Side chains at the interface of a minibinder and an FeS cluster biogenesis protein

The starting design is a helical minibinder of 70 residues that lays its first two helices against an FeS cluster biogenesis domain-containing protein from Bacillaceae. All structures here are computed, and the effect of each substitution is inferred from those predictions rather than measured.

Target sequence: MSVNITFTDAAKEMLTPIVAESGRQLKLKYDTNGCGCLVDGVPALWLVDEADEDDLAVETNFVPVLLERSRLIFFDETMTIDVKPGTTVFQLKSPGQMLNGHMPLVKVGSGDER

Starting design: SLFYMYFLKQMRIYRRFYKLFEEMKKEGNFDKKLLREIYKNFKNEFKGSEKVFKKEIRELSKLFEELMNQ

On the binder's first helix, Y6 rests on target L38, while I13 and F17 cover the hydrophobic target pair I73 and F74. Binder R16 hydrogen-bonds to the target backbone there and forms a salt bridge with target D76. On the second helix, L34 and I38 lie along the target loop carrying R69 and S70, N41 hydrogen-bonds to target S70 and R71, and E45 hydrogen-bonds to target Y30.

1. Is predicted binding preserved in the I13L/N44E mutant? It is preserved and greatly improved. Binder residue 13 lies against target F74 as either isoleucine or leucine. N44 has no steady partner, whereas E44 hydrogen-bonds to target T32 and forms a salt bridge with target R71. Its neighbour E45 also gains a bond to the backbone of target G41. The new charge pair is the likelier cause, although this mutant does not separate the substitutions. Both are carried forward.

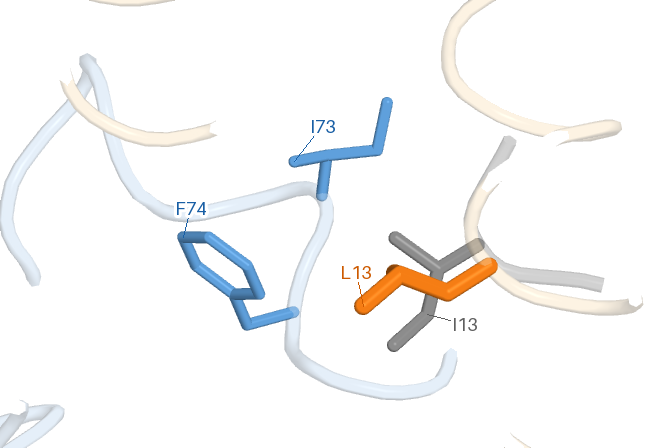
I13L beside target I73 and F74, with the old side chain gray, the new one orange and the target's residues blue. The close-ups each come from a single predicted structure, whose polar contacts are dashed; the discussion ignores those that don't recur across predictions.

2. Is the binder improved by F17Y/N41I/E59K? It appears not; predicted binding worsens sharply. Isoleucine at binder position 41 still touches target S70 and F74 but cannot make asparagine's hydrogen bonds to S70 and R71. Binder Y17 keeps target I73 and loses F74, while position 59, on the third helix, has no steady contact either way. Binder E44 and E45 also lose their links to target R71 and Y30. A disrupted polar network is a plausible cause, but the tyrosine may share the blame.

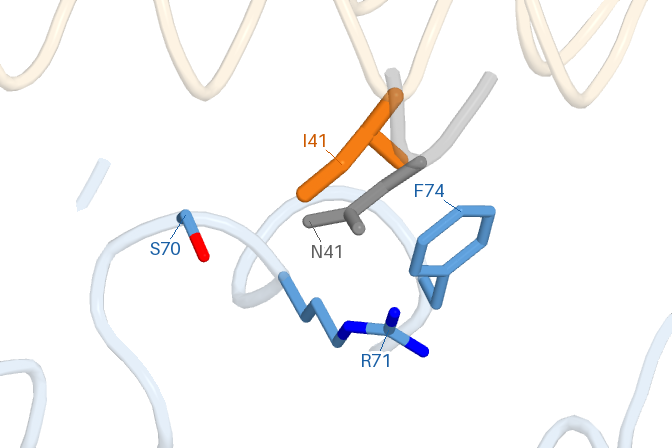
N41I with target S70, R71 and F74.

3. Does the R16L mutant retain less predicted affinity than the best design so far? Yes, far less. Binder R16 hydrogen-bonds to the backbone of target I73 and F75 and pairs with target D76. Leucine offers neither a side-chain donor nor a charge, which probably explains why the mutant cannot be placed reliably on the target.

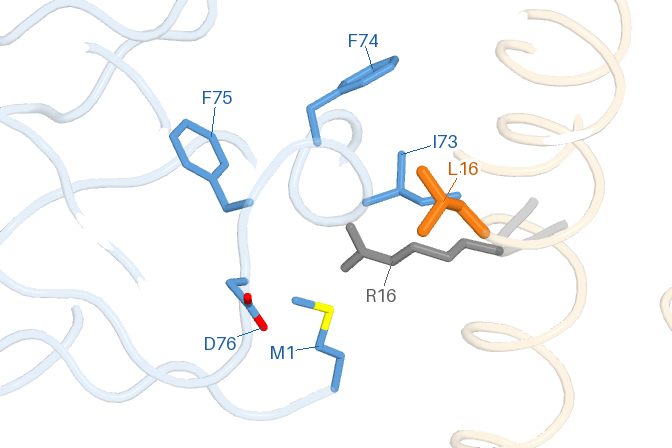
R16L with target I73, F74, F75 and D76.

4. Does modelled binding survive Y6M? It survives and improves. On the binder's first helix, tyrosine lies against target L38 and D40, whereas methionine lies against L38 and V39. A flexible, nonpolar side chain may suit these two greasy loop residues better than a rigid phenol ring. Y6M joins the best design so far.

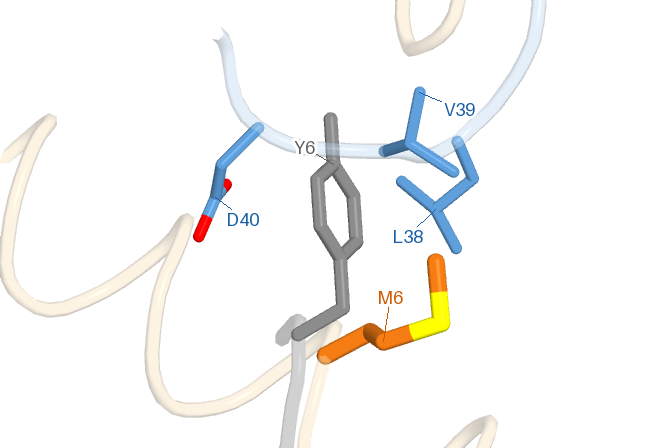
Y6M with target L38, V39 and D40.

5. Does K33H/E37L/E45S make a better binder? Apparently not; the prediction is about the same. On the second helix, H33 gives up a salt bridge with target E53, and S45 loses glutamate's hydrogen bonds to target Y30 and the backbone of target N33 and G41. Binder L37 settles against target S70, which E37 only grazes. The binder shifts, making new contacts with target L38 and V39 while losing older ones with L38 and the salt bridge to D76. The new packing, with relief of the repulsion between binder E45 and target D40, may offset the losses. These substitutions are not kept.

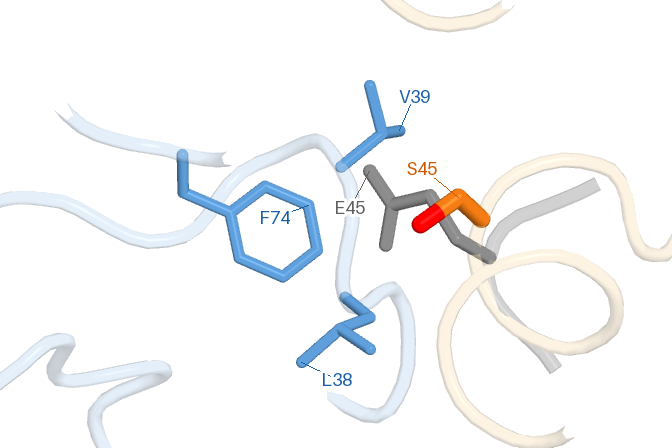
E45S near target L38, V39 and F74, with the old binder laid onto the new pose.

6. Is the M6Y/K9R/F17Y mutant expected to hold less affinity than the best design so far? Yes, much less. Before the change, binder M6 touches target L38 and V39, K9 pairs with target D40, and F17 covers target I73 and F74. The mutant has no dependable bound arrangement, so its contacts cannot locate the fault. M6Y undoes an earlier gain, but either of the other substitutions could add to the damage.

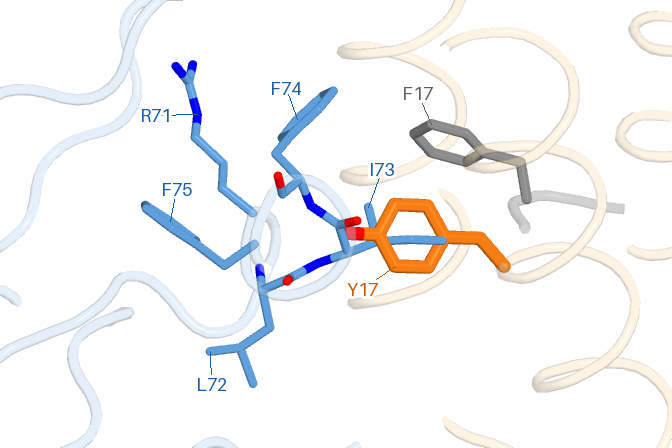
F17Y near target R71, I73 and F74, with the mutant laid onto the earlier design's pose.

7. Is binding preserved in the R16K mutant? Yes, it is predicted to be essentially preserved. Lysine keeps the hydrogen bonds to the backbone of target I73 and F75 and still leans on I73, although the salt bridge with D76 is absent. Set beside R16L, this suggests that a positive group bonding to the backbone matters more than that particular bridge. The best design so far keeps arginine.

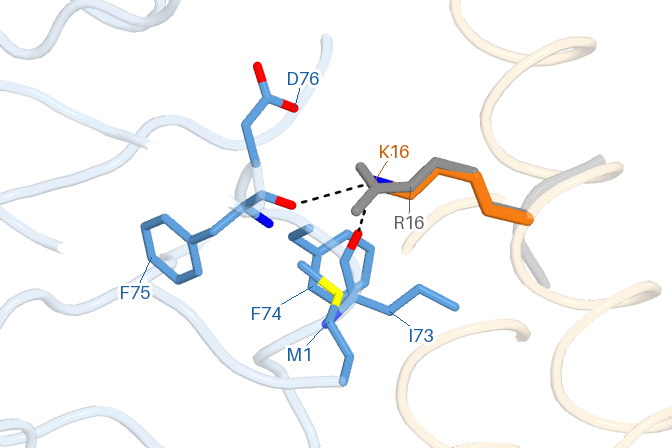
R16K with target I73, F74, F75 and D76.

8. Is the binder improved by I38Q? It seems not; computed binding is far worse. Binder I38, on the second helix, sits against target S70, and with glutamine there the complex becomes uncertain. Although serine is polar, this spot appears to favor a compact hydrophobic side chain over a flexible amide that is costly to take out of water.

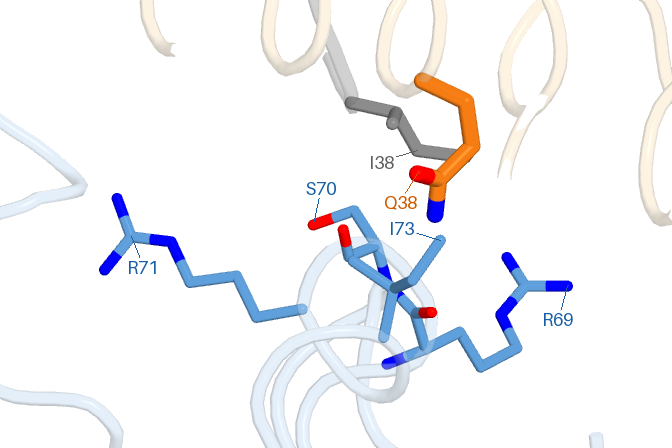
I38Q with target R69, S70, R71 and I73.

9. Does E44G leave less predicted affinity than the best design so far has? Yes, a great deal less. Glycine removes the hydrogen bond to target T32 and the salt bridge with target R71, and no trustworthy placement emerges. This supports a role for binder E44 in the first mutant's gain, though glycine may also loosen the second helix.

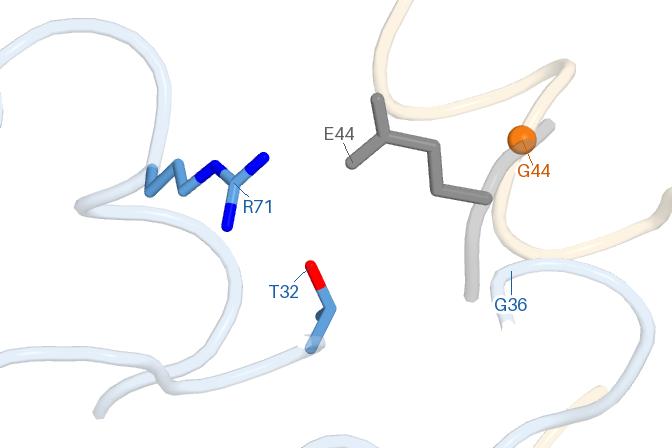
E44G with target T32, G36 and R71.

10. Is modelled binding maintained with L13S/E45I? No, it is greatly reduced. Binder L13 rests on target F74, which the small serine hardly reaches. I45 exchanges glutamate's hydrogen bonds for nonpolar contact with target L38 and V39, while still touching F74. The binder shifts, taking its F3 and M6 off target L38 and its F17 off target F74. Since the fifth mutant tolerates losing E45, thinner coverage of F74 is a reasonable suspect, but neither substitution is tested alone.

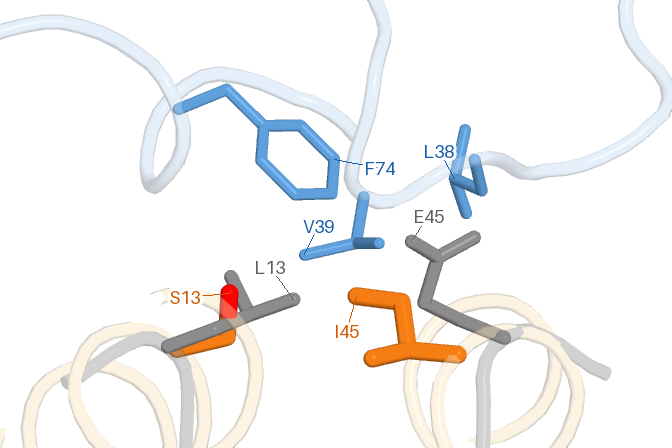
E45I and L13S near target L38, V39 and F74, with the old binder laid onto the new pose.

11. Does F17Y alone improve the binder? It appears not; predicted binding falls steeply. Binder F17 lies against target I73 and F74, and adding just a hydroxyl leaves the bound position unresolved. That polar group probably lacks either room or a partner in this hydrophobic patch. The same substitution could account for much of the loss in the second and sixth mutants.

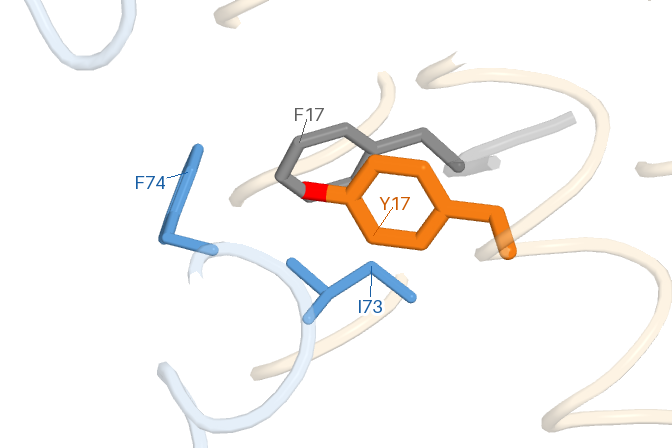
F17Y with target I73 and F74.

12. Does the L13I/R16K/F17L mutant retain less affinity than the best design so far? No, it is predicted to hold more. Binder I13 stays on target F74, K16 makes both the backbone bonds and the salt bridge with target D76, and the smaller L17 touches only target I73. Binder K9 gains hydrogen bonds to target Y30 and the backbone of target G41, while binder F3 and L20 leave target L38 and I73, respectively. The first helix may seat better with this combination, though no single substitution can take the credit. All three are carried forward.

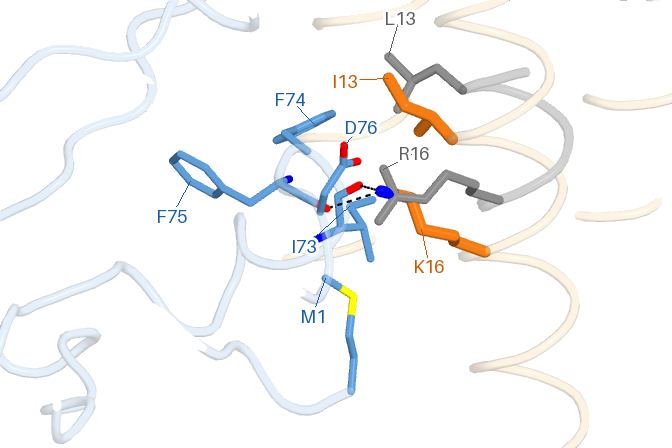
R16K and L13I with target I73, F74, F75 and D76.

13. Is predicted binding preserved in the V52I mutant? Yes, it is essentially unchanged. Position 52 is on the binder's third helix, where neither valine nor isoleucine makes lasting contact with the target. A conservative change there has little evident way to affect the interface, and it is not kept.

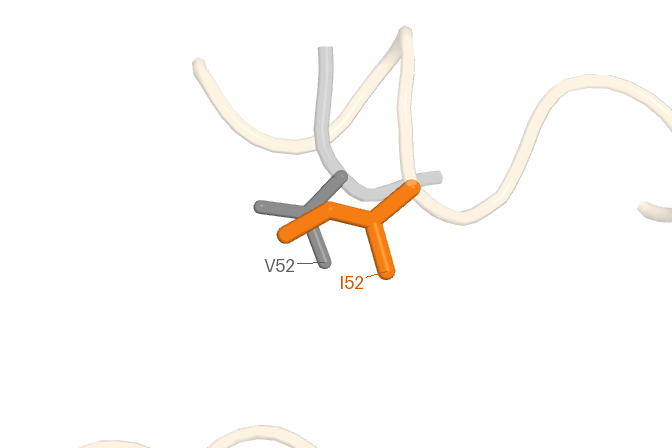
V52I, with no target residue close enough to be drawn.

14. Is the binder improved by L34M/E45D/G48L? It seems not; modelled binding is much weaker. Beforehand, binder L34 rests on target R69 and S70, E45 bonds to target Y30, and the loop residue G48 brushes target L38. The mutant's placement is too uncertain to show new contacts. Aspartate may fall short of Y30, and leucine may strain or crowd the loop, but the three effects cannot be separated.

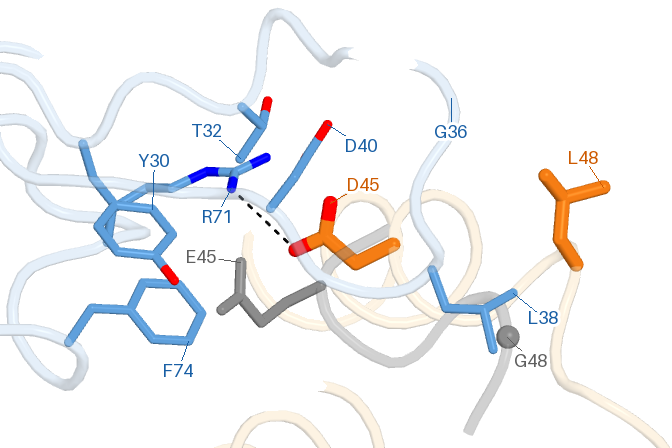
E45D and G48L with target Y30, L38, D40 and F74.

15. Does the I13L mutant retain less computed affinity than the best design so far? Yes, it retains less. Binder I13 touches target F74, and leucine touches both I73 and F74, so the contacts do not explain the decline. Isoleucine is favored in this setting and stays. The result also hints that the first mutant owes its gain to N44E, although the neighbouring residues differ there.

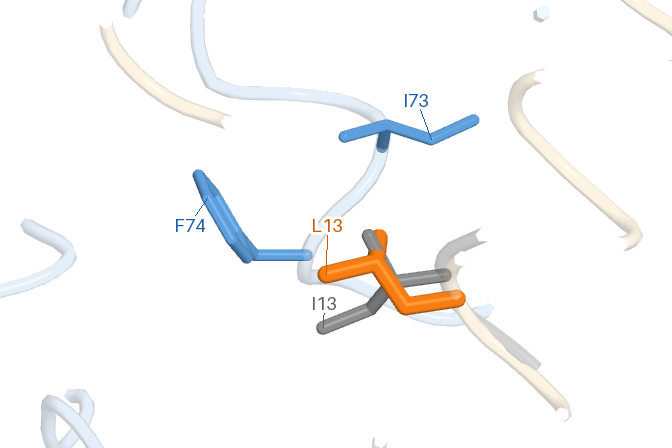
I13L with target I73 and F74.

16. Does predicted binding hold up under L17E/E45D/S49E? No, it drops severely, and no reliable complex is found. Binder L17 covers target I73, where glutamate would put a charge against a nonpolar surface. E45D shortens the side chain that reaches target Y30, and S49E adds an acid at a loop position with no steady contact. Burying charge at position 17 is a likely penalty, but the others may contribute.

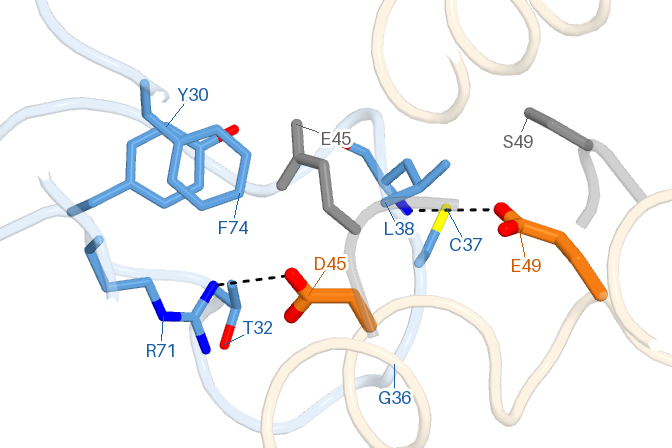
E45D and S49E with target Y30, L38, R71 and F74.

17. Is the binder improved by I13F/L17F/I38Q? It appears not; predicted binding is far worse. Binder F13 reaches target Y30 as well as F74, F17 covers target I73 and F74, and Q38 replaces nonpolar contact with a bond to the backbone of target S70. Binder Q10 gains contact with target D40, but K9 loses its bond to target Y30 and L34 leaves target R69 and S70. I38Q is damaging alone in the eighth mutant and may be so again, while the larger rings could also disturb the fit.

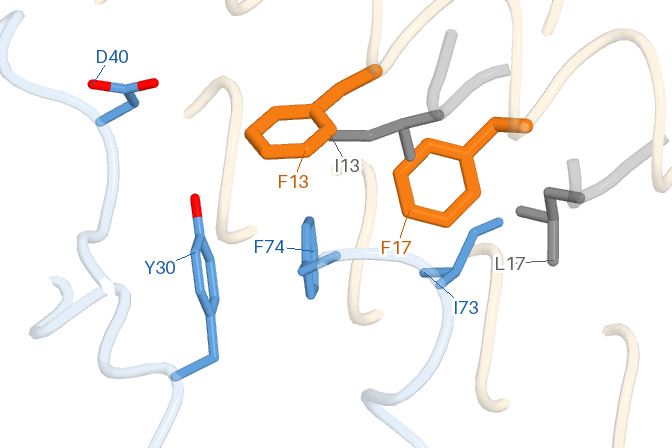
I13F and L17F with target Y30, D40, I73 and F74.

The best design overall is the twelfth mutant, which differs from the start by Y6M/R16K/F17L/N44E. It is predicted to bind far better than the starting design, and its interface is modelled with confidence.

Final design: SLFYMMFLKQMRIYRKLYKLFEEMKKEGNFDKKLLREIYKNFKEEFKGSEKVFKKEIRELSKLFEELMNQ

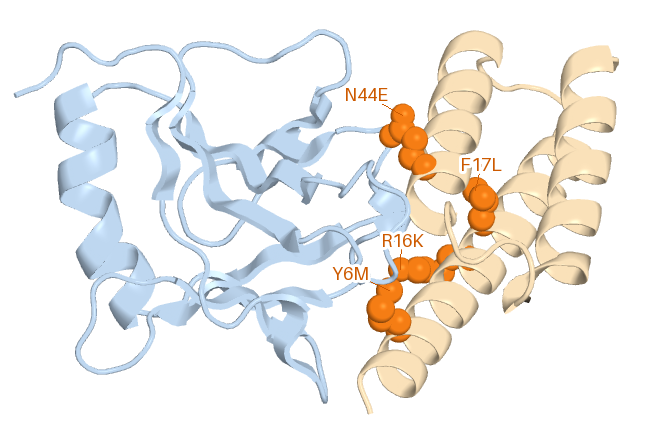
The whole final complex, with the target pale blue, the binder pale orange and the side chains that differ from the start as orange spheres.

The predictions favor a binder that covers target I73 and F74 with nonpolar side chains and surrounds them with matched polar groups. On the first helix, the best combination has isoleucine at 13 and leucine at 17, with methionine at 6 preferred over tyrosine. Position 16 needs a positive donor, lysine or arginine, for the target backbone near D76, and lysine at 9 engages target Y30 and D40.

On the second helix, the predictions favor aliphatic residues at 34 and 38 against the target's S70 loop, asparagine at 41 to bond with that loop, and glutamate at 44 opposite target R71. Glutamate at 45 reaches target Y30, though one combination does about as well with serine. The clearest things to avoid are tyrosine at 17, leucine at 16, glutamine at 38 and glycine at 44. Serine or phenylalanine at 13, glutamate at 17, isoleucine at 41, and aspartate or isoleucine at 45 are also suspect, but appear only alongside other substitutions.